# Reshaping a minibinder against FliJ

The target, flagellar export protein FliJ from Armatimonas sp.: MRRFRFRLETLLRVRNMAEQQAQAALSEAERGVASAERALTQILQEREQHRAYYARLQEQRTPDMALITASCQYTDIIEESLEAQRQQVRLALELRDTRRDALKHCRQECEVLEKLKSKKHQQHQQEAAAEEQAWLDEVAILRLSRA

The starting binder, 63 residues long: SRKRDLIAAIFELLRLIRSLMASGGGSFARPRPLPSQVFQAFKEIDEAEDEDEDEDEDEDEDE

Co-folded model of the target and the binder:
């Protein structure tokens, strides 16, 4: 009985490698999303800290106008940084979605070949069983002829 | 005074941050600790404001 050999095994290995590369690219993109979201959270925390400071400054009896000006400029920088970082989060999410779709495509290609391999393996097993039965029938016929 | 020095430092930090943001290429290469340094400088002004108001008259009398 011959061993099962899948004629597209090399192609299946190539597709599995492509799937592994797509998974790694998705994982990298997911880390990029997490990093961008952490940066956004840090800027939001800076904004809240400055708002608390500004509220205390507004409650002082004689606020320094230079301090007010500096605080307003810092607020503007924080808001500009927030908008820039929100754009970075959007870009990271788009890349993750692109990598997710690429992985989905790679998995579908692997799935097709895996199903074909399974079908060919089952056909091979059925052929081996038929050969064994034919041999057993031949042996049984020879035993009857002796009788 | 220390308060005035800190305010000047804040304006210089803000100018530096805006320059880095305007360059575009620096936005992904520059770490975020510069904005945190601005916040700490604001906190130090509260402490310096109290100290400078009390201490300016005392420092003129040293022998």
């Amino acid at each position: 009985m011959r061993r099962f050999r899948f004629r597209l095994e090399t192609l299946l290995r190539v597709r599995n490698m492509a799937e592994q590369q797509a998974q790694a690219a998705l994982s990298e993109a997911e880390r990029g999303v997490a990093s961008a979201e952490r940066a956004l959270t840090q800027i939001l925390q800076e904004r809240e800290q400055h708002r608390a400071y500004y509220a205390r400054l507004q409650e002082q009896r004689t606020p320094d106008m230079a301090l007010i000006t500096a605080s307003c400029q810092y607020t503007d920088i924080i808001e500009e940084s927030l908008e820039a970082q929100r754009q970075q989060v959007r870009l990271a999410l788009e890349l993750r979605d692109t990598r997710r779709d690429a992985l989905k495509h790679c998995r579908q290609e692997c799935e097709v070949l895996e199903k074909l391999k399974s079908k060919k393996h089952q056909q091979h097993q059925q052929e081996a069983a038929a050969e064994e039965q034919a041999w057993l029938d031949e042996v049984a016929i020879l035993r009857l002829s002796r009788a | 005074s220390r308060k005035r020095d800190l305010i000047a430092a804040i304006f210089e930090l803000l100018r530096l941050i805006r320059s880095l943001m305007a360059s575009g290429g620096g936005s992904f290469a520059r770490p975020r600790p510069l904005p945190s340094q601005v916040f700490q400088a604001f906190k130090e002004i509260d402490e310096a404001e109290d100290e400078d108001e009390d201490e300016d008259e005392d420092e003129d009398e040293d022998e």

The site is a largely helical surface of FliJ. Binder helix 1 lays Ile7, Phe11, Leu14 and Ile17 along the target from Ala66 to Ile77, flanked by salt bridges to target Asp64 and Glu80. Binder helix 2 sets Phe42 among target His50, Tyr53 and Tyr74.

All structures and effects on binding here are computed by a prediction model, not measured. Each mutant carries replacements in the template, meaning the best binder so far. Residues belong to the binder unless assigned to the target.

## Mutant 1

Q: What happens with leucine in place of Ile7, lysine in place of Arg18 and methionine in place of Asp46?

A: The mutant underperforms badly in silico, with no reliable pose. In the template, Ile7 rests on target Ala66 and Leu67, while Arg18 pairs with target Glu80. Similar side chains still differ in shape and reach, which may matter, but no replacement is tested alone.

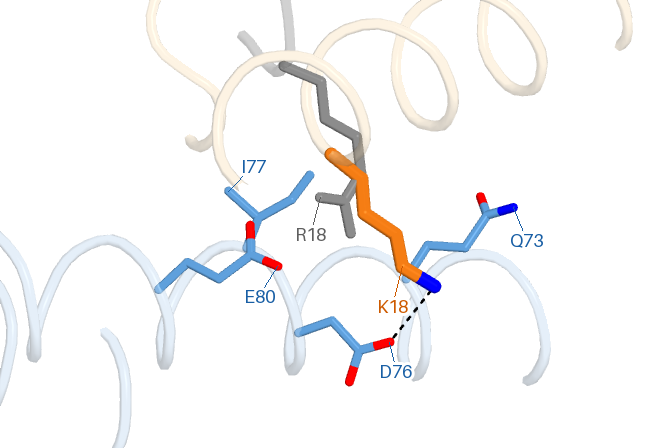
Lysine in place of Arg18 near target Ile77 and Glu80, with the old side chain gray, the new orange and target residues blue. These views use one predicted model apiece and draw its polar contacts as dashes; the text goes by what most predictions agree on, which may be fewer bonds.

## Mutant 2

Q: What about glutamate in place of Asp46 and alanine in place of Asp50?

A: This pair outperforms the starting design in silico and becomes the template. Asp46 only grazes target Tyr53 and Arg56; glutamate, one carbon longer, lies against both and forms a salt bridge with the arginine. Elsewhere, Arg32 gains a bridge to target Glu46. Position 50 has no lasting contact either way, so added reach is a plausible, though unisolated, explanation.

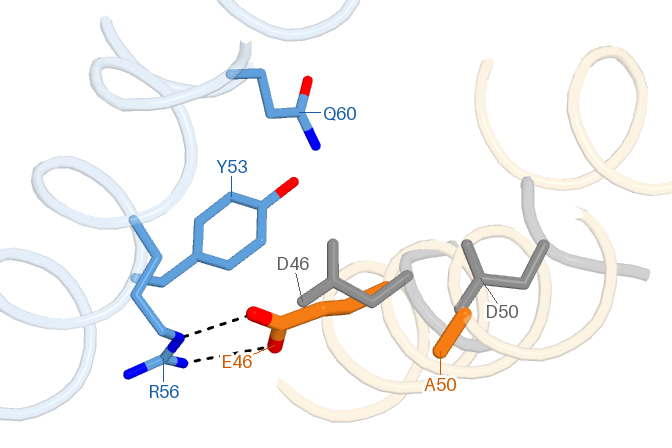
Glutamate in place of Asp46 and alanine in place of Asp50, with target Tyr53, Arg56 and Gln60.

## Mutant 3

Q: How does helix 1 respond to arginine in place of Phe11 and threonine in place of Arg18?

A: In silico, the mutant underperforms by a wide margin and cannot be placed confidently. One replacement puts charge where a ring covers target Thr69, Ala70 and Gln73; the other removes a long, positive side chain. Either could be responsible.

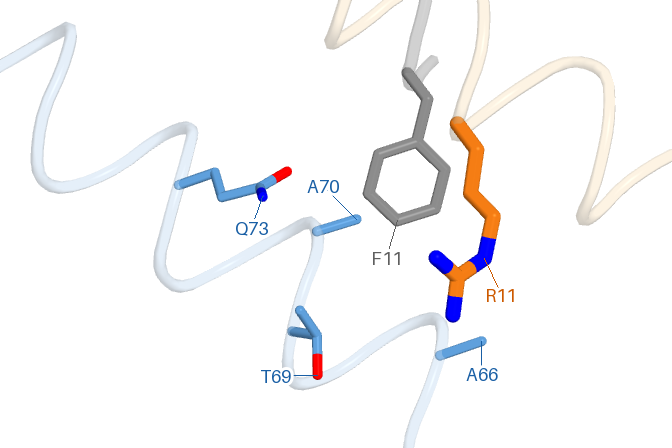
Arginine in place of Phe11, with target Thr69, Ala70 and Gln73.

## Mutant 4

Q: What follows from isoleucine in place of Pro31 and valine in place of Pro35?

A: The mutant outperforms the template in silico, and both replacements carry forward. Ile31 just brushes target Ser81. Val35 rests on target Glu46, whereas Pro35 makes a backbone hydrogen bond to target Tyr74. Phe28 gains contact with target Ala39 and Gln42, although Arg32 loses its salt bridge. Proline cannot donate a helical hydrogen bond, so removing two may let helix 2 settle better.

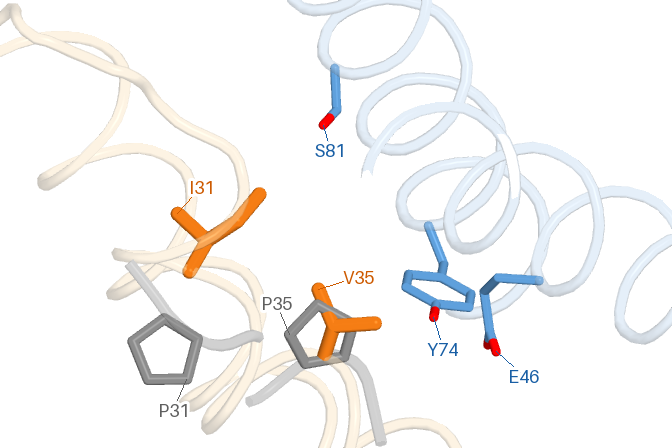
Valine in place of Pro35 and isoleucine in place of Pro31, with target Glu46, Tyr74 and Ser81.

## Mutant 5

Q: And glutamine in place of Phe28, with proline in place of Lys43?

A: This combination underperforms severely in silico, leaving no trustworthy pose. It removes the ring lying on target Ala39, Gln42 and Ile43. Lys43 has no steady target partner, but proline there could distort the helix right beside Phe42.

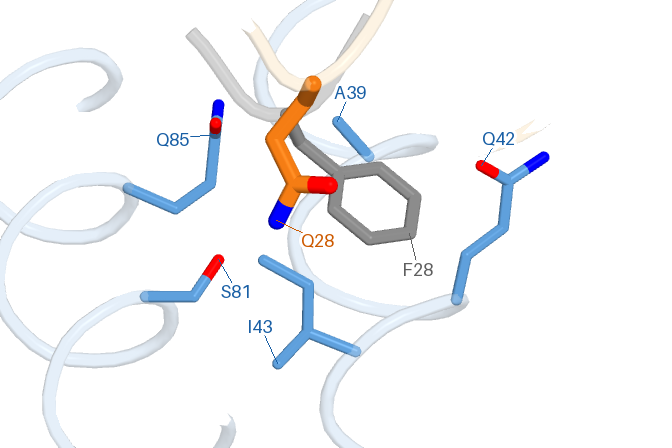
Glutamine in place of Phe28, overlaid on the template's pose near target Ala39, Gln42 and Ile43.

## Mutant 6

Q: What comes of glutamine in place of Phe11 and serine in place of Phe28?

A: The mutant underperforms in silico. Gln11 does not keep the ring's contacts with target Thr69, Ala70 and Gln73, and Ser28 leaves the patch around target Gln42, merely skimming target Gln85. Lys3 and Ile7 also lose packing, so the cost may be spread across both helices.

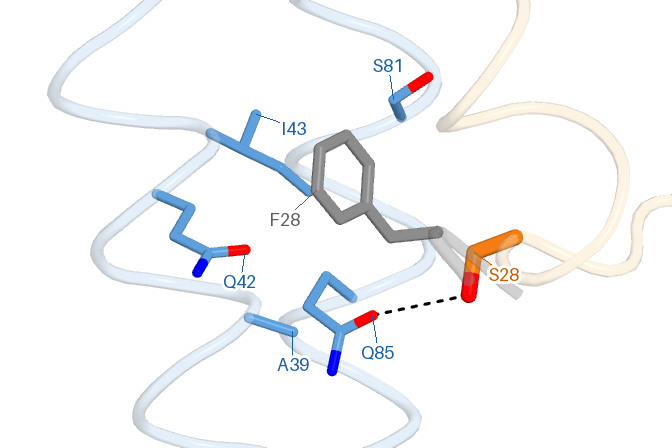
Serine in place of Phe28, with target Ala39, Gln42, Ile43 and Gln85.

## Mutant 7

Q: How do lysine in place of Met21 and glycine in place of Phe39 fare?

A: They roughly match the template in silico and are not kept. Lys21 trades packing on target Glu80 and Ser81 for a salt bridge to that glutamate. Gly39 gives up most of the contact with target Glu46. A gain may offset a loss, or neither may matter much.

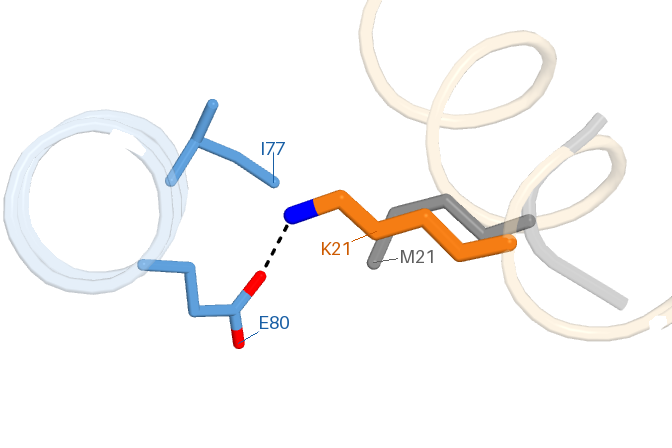
Lysine in place of Met21 near target Ile77 and Glu80, with the template overlaid on the new pose.

## Mutant 8

Q: What about proline in place of both Arg15 and Lys43, plus glutamine in place of Met21?

A: The mutant underperforms heavily in silico, and no dependable pose emerges. Of the original residues, only Met21 steadily touches the target, at Glu80 and Ser81. A proline in each helix, however, could damage the fold itself.

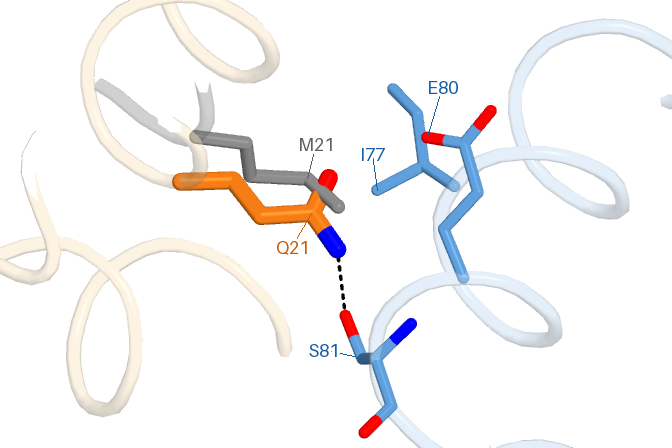
Glutamine in place of Met21, with target Ile77, Glu80 and Ser81.

## Mutant 9

Q: What happens with glutamate in place of Arg4 and asparagine in place of Phe11?

A: The result is about level in silico, so the template stays. Neither residue at position 4 holds the target, and Asn11 only grazes target Ala70 and Gln73. The contacts do not explain why losing the ring costs so little, but it appears dispensable here.

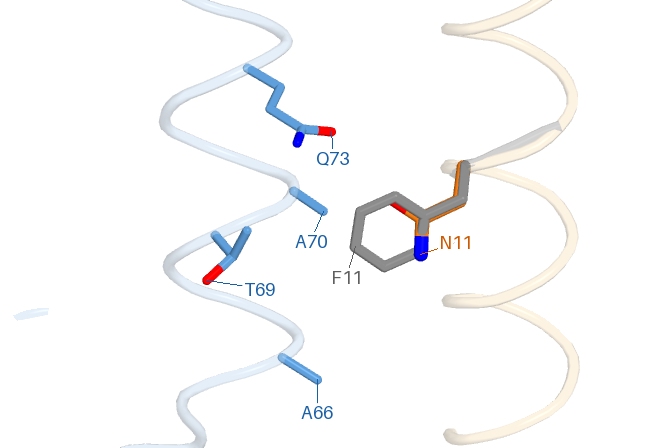
Asparagine in place of Phe11, with target Thr69, Ala70 and Gln73.

## Mutant 10

Q: What follows from glutamine in place of both Met21 and Phe28, with alanine in place of Arg30?

A: This mutant underperforms in silico. Gln21 hydrogen-bonds to target Glu80, while Gln28 leaves the ring's patch to rest on target Ala84. Lys3 and Ile7 lose some packing. Position 30 has no steady contact before or after, so any effect from it is probably indirect.

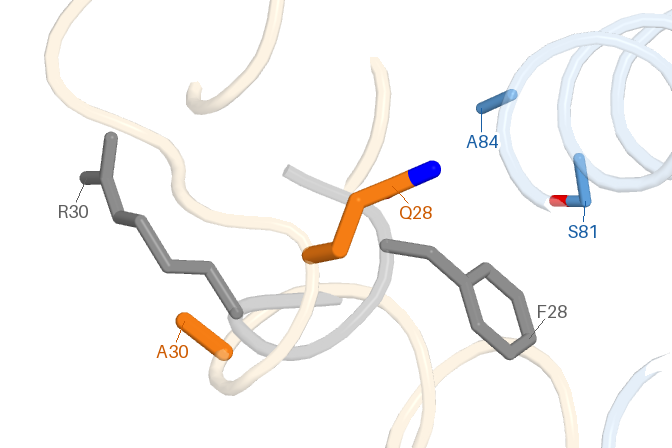
Glutamine in place of Phe28 and alanine in place of Arg30, with target Ser81 and Ala84 and the template overlaid on the new pose.

## Mutant 11

Q: How about valine in place of Lys3, tryptophan in place of Phe11 and phenylalanine in place of Ile45?

A: Together they underperform drastically in silico, without a credible pose. Valine cannot reproduce lysine's salt bridge to target Asp64, and the larger side chains may crowd target Ala70 and Leu67. These effects cannot be separated.

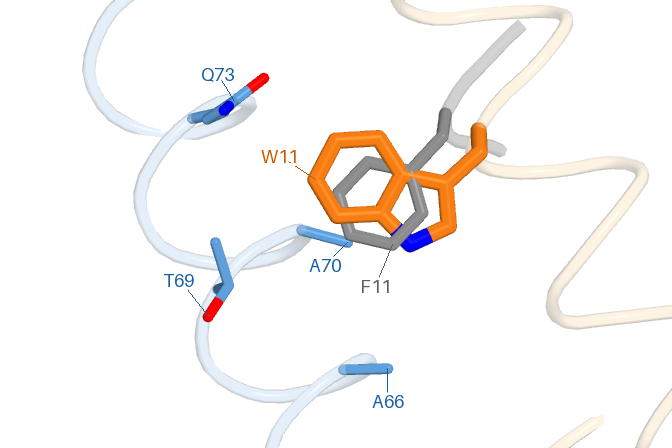
Tryptophan in place of Phe11, with target Ala66, Thr69, Ala70 and Gln73.

## Mutant 12

Q: What follows from glutamine in place of both Met21 and Phe28, with valine in place of Arg32?

A: This mutant outperforms the template in silico and succeeds it. Gln21 stays against target Glu80 and hydrogen-bonds to the backbone of target Ile77. Gln28 leaves the ring's patch to hydrogen-bond with target Ser81 and Gln85, also touching target Ala84 and Gln88. An amide, both donor and acceptor, suits this polar surface.

Val32 gives up arginine's hydrogen bond to target Gln42, and Ser36 gains one there. Mutant 10 has the same glutamines, so their value seems to depend on replacing Arg32, keeping Arg30, or both.

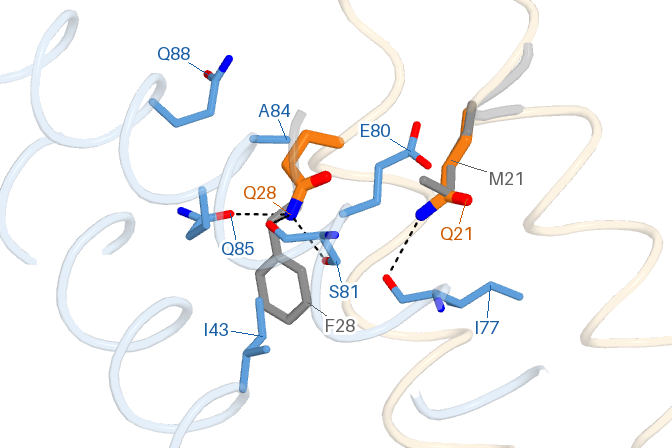
Glutamine in place of Phe28 and Met21 near target Ile77, Glu80, Ser81 and Gln85, with the template overlaid on the new pose.

## Mutant 13

Q: What comes of glutamine in place of Phe11, aspartate in place of Gln28 and histidine in place of Val32?

A: In silico, the mutant underperforms sharply. His32 settles on target Ile43, but Gln11 loses the packing on target Thr69 and Ala70, and Asp28 loses the bonds to target Ser81 and Gln85. Aspartate's shorter side chain has no hydrogen-bond donor, which may contribute.

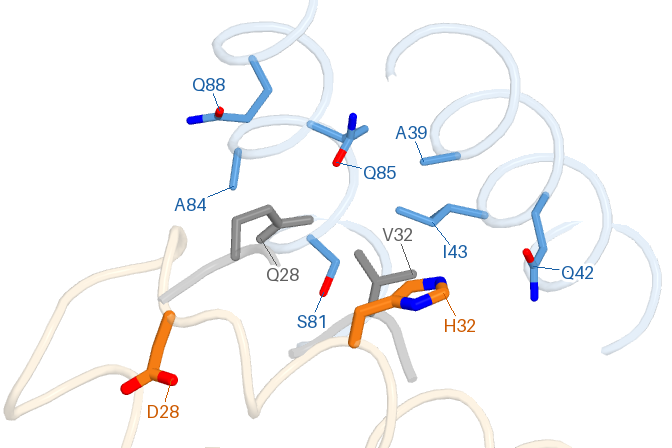
Aspartate in place of Gln28 and histidine in place of Val32, with target Ile43, Ser81 and Gln85.

## Mutant 14

Q: How does helix 2 respond to tyrosine in place of Val38 and tryptophan in place of Glu46?

A: The mutant underperforms greatly in silico, and its pose shifts. Tyr38 loses valine's contact with target Tyr74. Trp46 gives up the salt bridge to target Arg56 and meets target Asp64, Ala66 and Leu67 instead. The original arrangement may lack room for these rings.

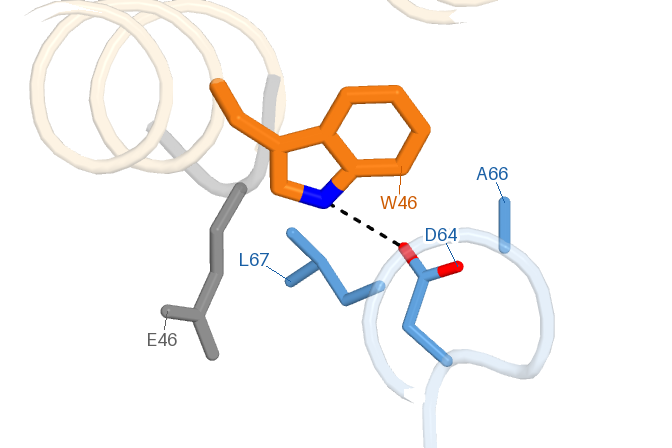
Tryptophan in place of binder Glu46 near target Asp64, Ala66 and Leu67, with the template overlaid on the new pose.

## Mutant 15

Q: And asparagine in place of Ile7, with histidine in place of Phe39?

A: The pair underperforms badly in silico and adopts a different pose. Asn7 loses the hydrophobic contact with target Leu67. Whereas Phe39 lies on target Glu46 and Gln49, His39 hydrogen-bonds to target Asp64, a contact that probably reflects the binder's displacement.

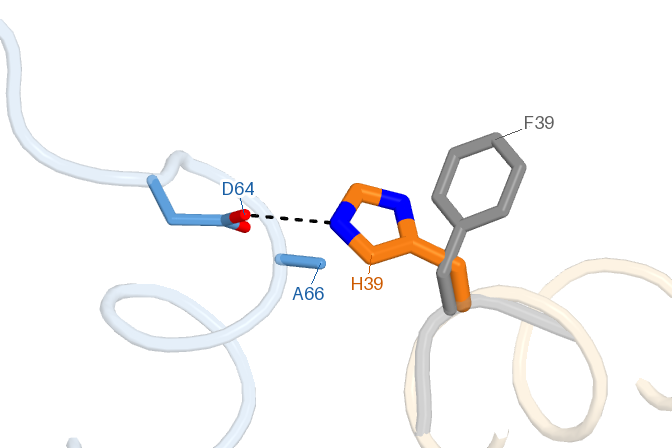
Histidine in place of Phe39 near target Asp64 and Ala66, with the template overlaid on the new pose.

## Mutant 16

Q: What happens with methionine in place of Ile10, valine in place of Phe42 and glutamine in place of Glu46?

A: The mutant underperforms severely in silico, with no convincing placement. Ile10 is marginal to the interface, but Phe42 nestles among target His50, Tyr53, Leu67, Ala70, Ser71 and Tyr74. Valine probably underfills that space, and neutral Gln46 cannot form a salt bridge with target Arg56.

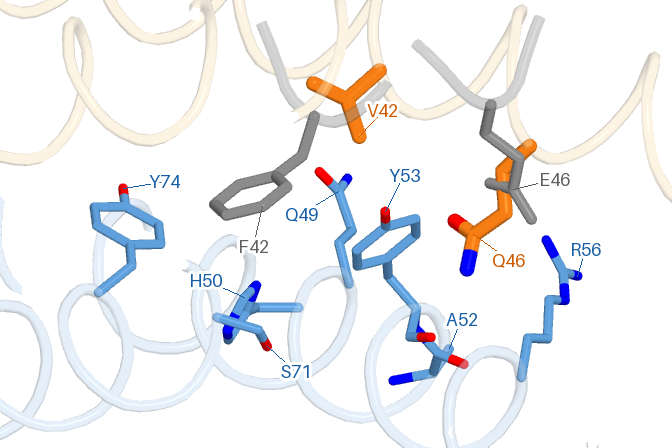
Valine in place of Phe42 and glutamine in place of binder Glu46, with target His50, Tyr53, Arg56 and Tyr74.

## Mutant 17

Q: How does methionine in place of both Phe39 and Ile45 fare?

A: It underperforms in silico. Met39 keeps the contacts with target Glu46 and Gln49 and adds target Tyr74; Met45 still meets target Leu67. However, Phe42 loses that leucine, and Lys3 loses its bridge to target Asp64. These losses may outweigh the gains.

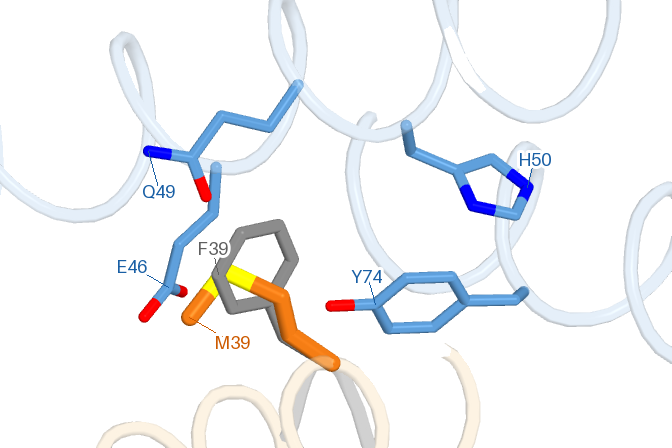
Methionine in place of Phe39, with target Glu46, Gln49 and Tyr74.

## Mutant 18

Q: What about tryptophan in place of Phe11, serine in place of Gln21 and glutamine in place of Ile45?

A: In silico, this set underperforms by far, and its pose is uncertain. Tryptophan may crowd target Thr69 and Ala70, serine may not reach the backbone of target Ile77, and glutamine puts a polar group where isoleucine meets target Leu67.

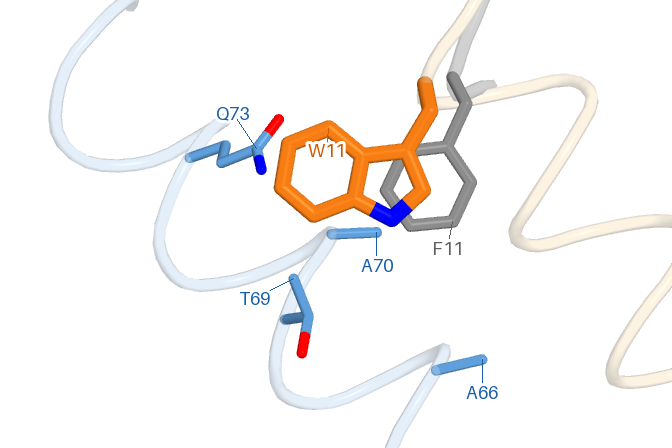
Tryptophan in place of Phe11, overlaid on the template's pose near target Thr69 and Ala70.

## Mutant 19

Q: What comes of phenylalanine in place of Leu14, proline in place of Ile31 and glutamate in place of Phe42?

A: The mutant underperforms heavily in silico and has no reliable pose. Charge in Phe42's partly aromatic pocket is probably costly. Extra bulk where Leu14 meets target Ala70, Tyr74 and Ile77 could also hurt, as could returning proline to helix 2.

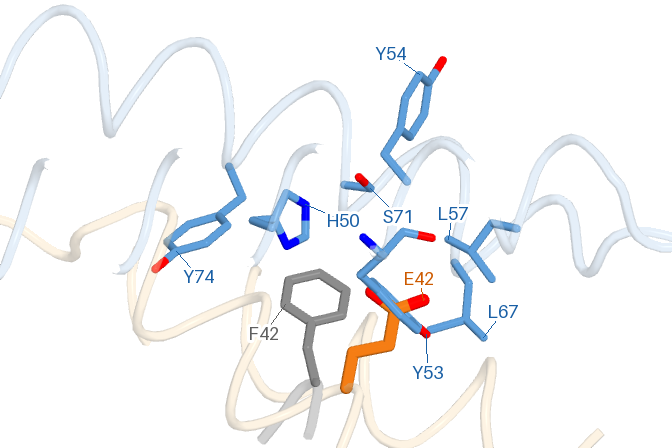
Glutamate in place of Phe42, overlaid on the template's pose near target His50, Tyr53, Leu67 and Tyr74.

## What FliJ wants from a binder

The best design is mutant 12, which far outperforms the start in silico: SRKRDLIAAIFELLRLIRSLQASGGGSQARIVPLVSQVFQAFKEIEEAEAEDEDEDEDEDEDE

It carries Gln21, Gln28, Ile31, Val32, Val35, Glu46 and Ala50, and its interface is predicted with confidence.

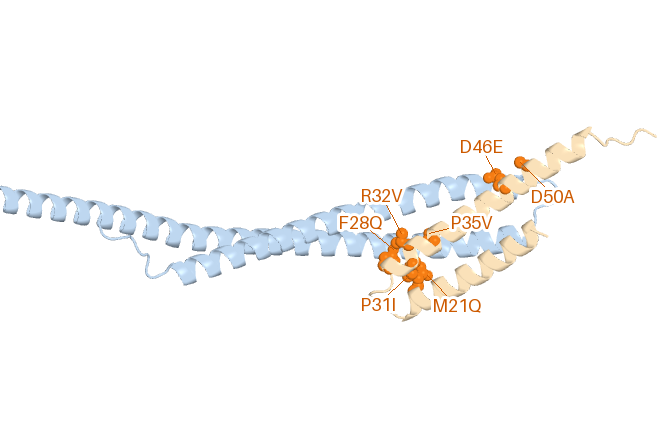
The final complex, with the target pale blue, the binder pale orange and side chains that differ from the start as orange spheres.

The predictions favor a hydrophobic center: Ile7 and Ile45 on target Leu67, Leu14 and Val38 on target Tyr74, Ile17 on target Ile77, and aromatic Phe42 among the target's rings. Phe11 and Phe39 add packing, though each is replaced in one mutant without clear cost.

Around that center, they favor polar side chains with enough reach: Lys3 and Arg4 for target Asp64, binder Glu46 for target Arg56, Ser36 for target Gln42 and Glu46, and Gln21 for the backbone of target Ile77. Gln28 suits target Ser81 and Gln85 when accompanied by Val32 and Arg30.

They disfavor mutants with prolines in the helices, bulkier residues in the center, a small or charged residue at position 42, or polar replacements facing target Leu67. Every mutant combines replacements, so these preferences for individual positions remain inferences.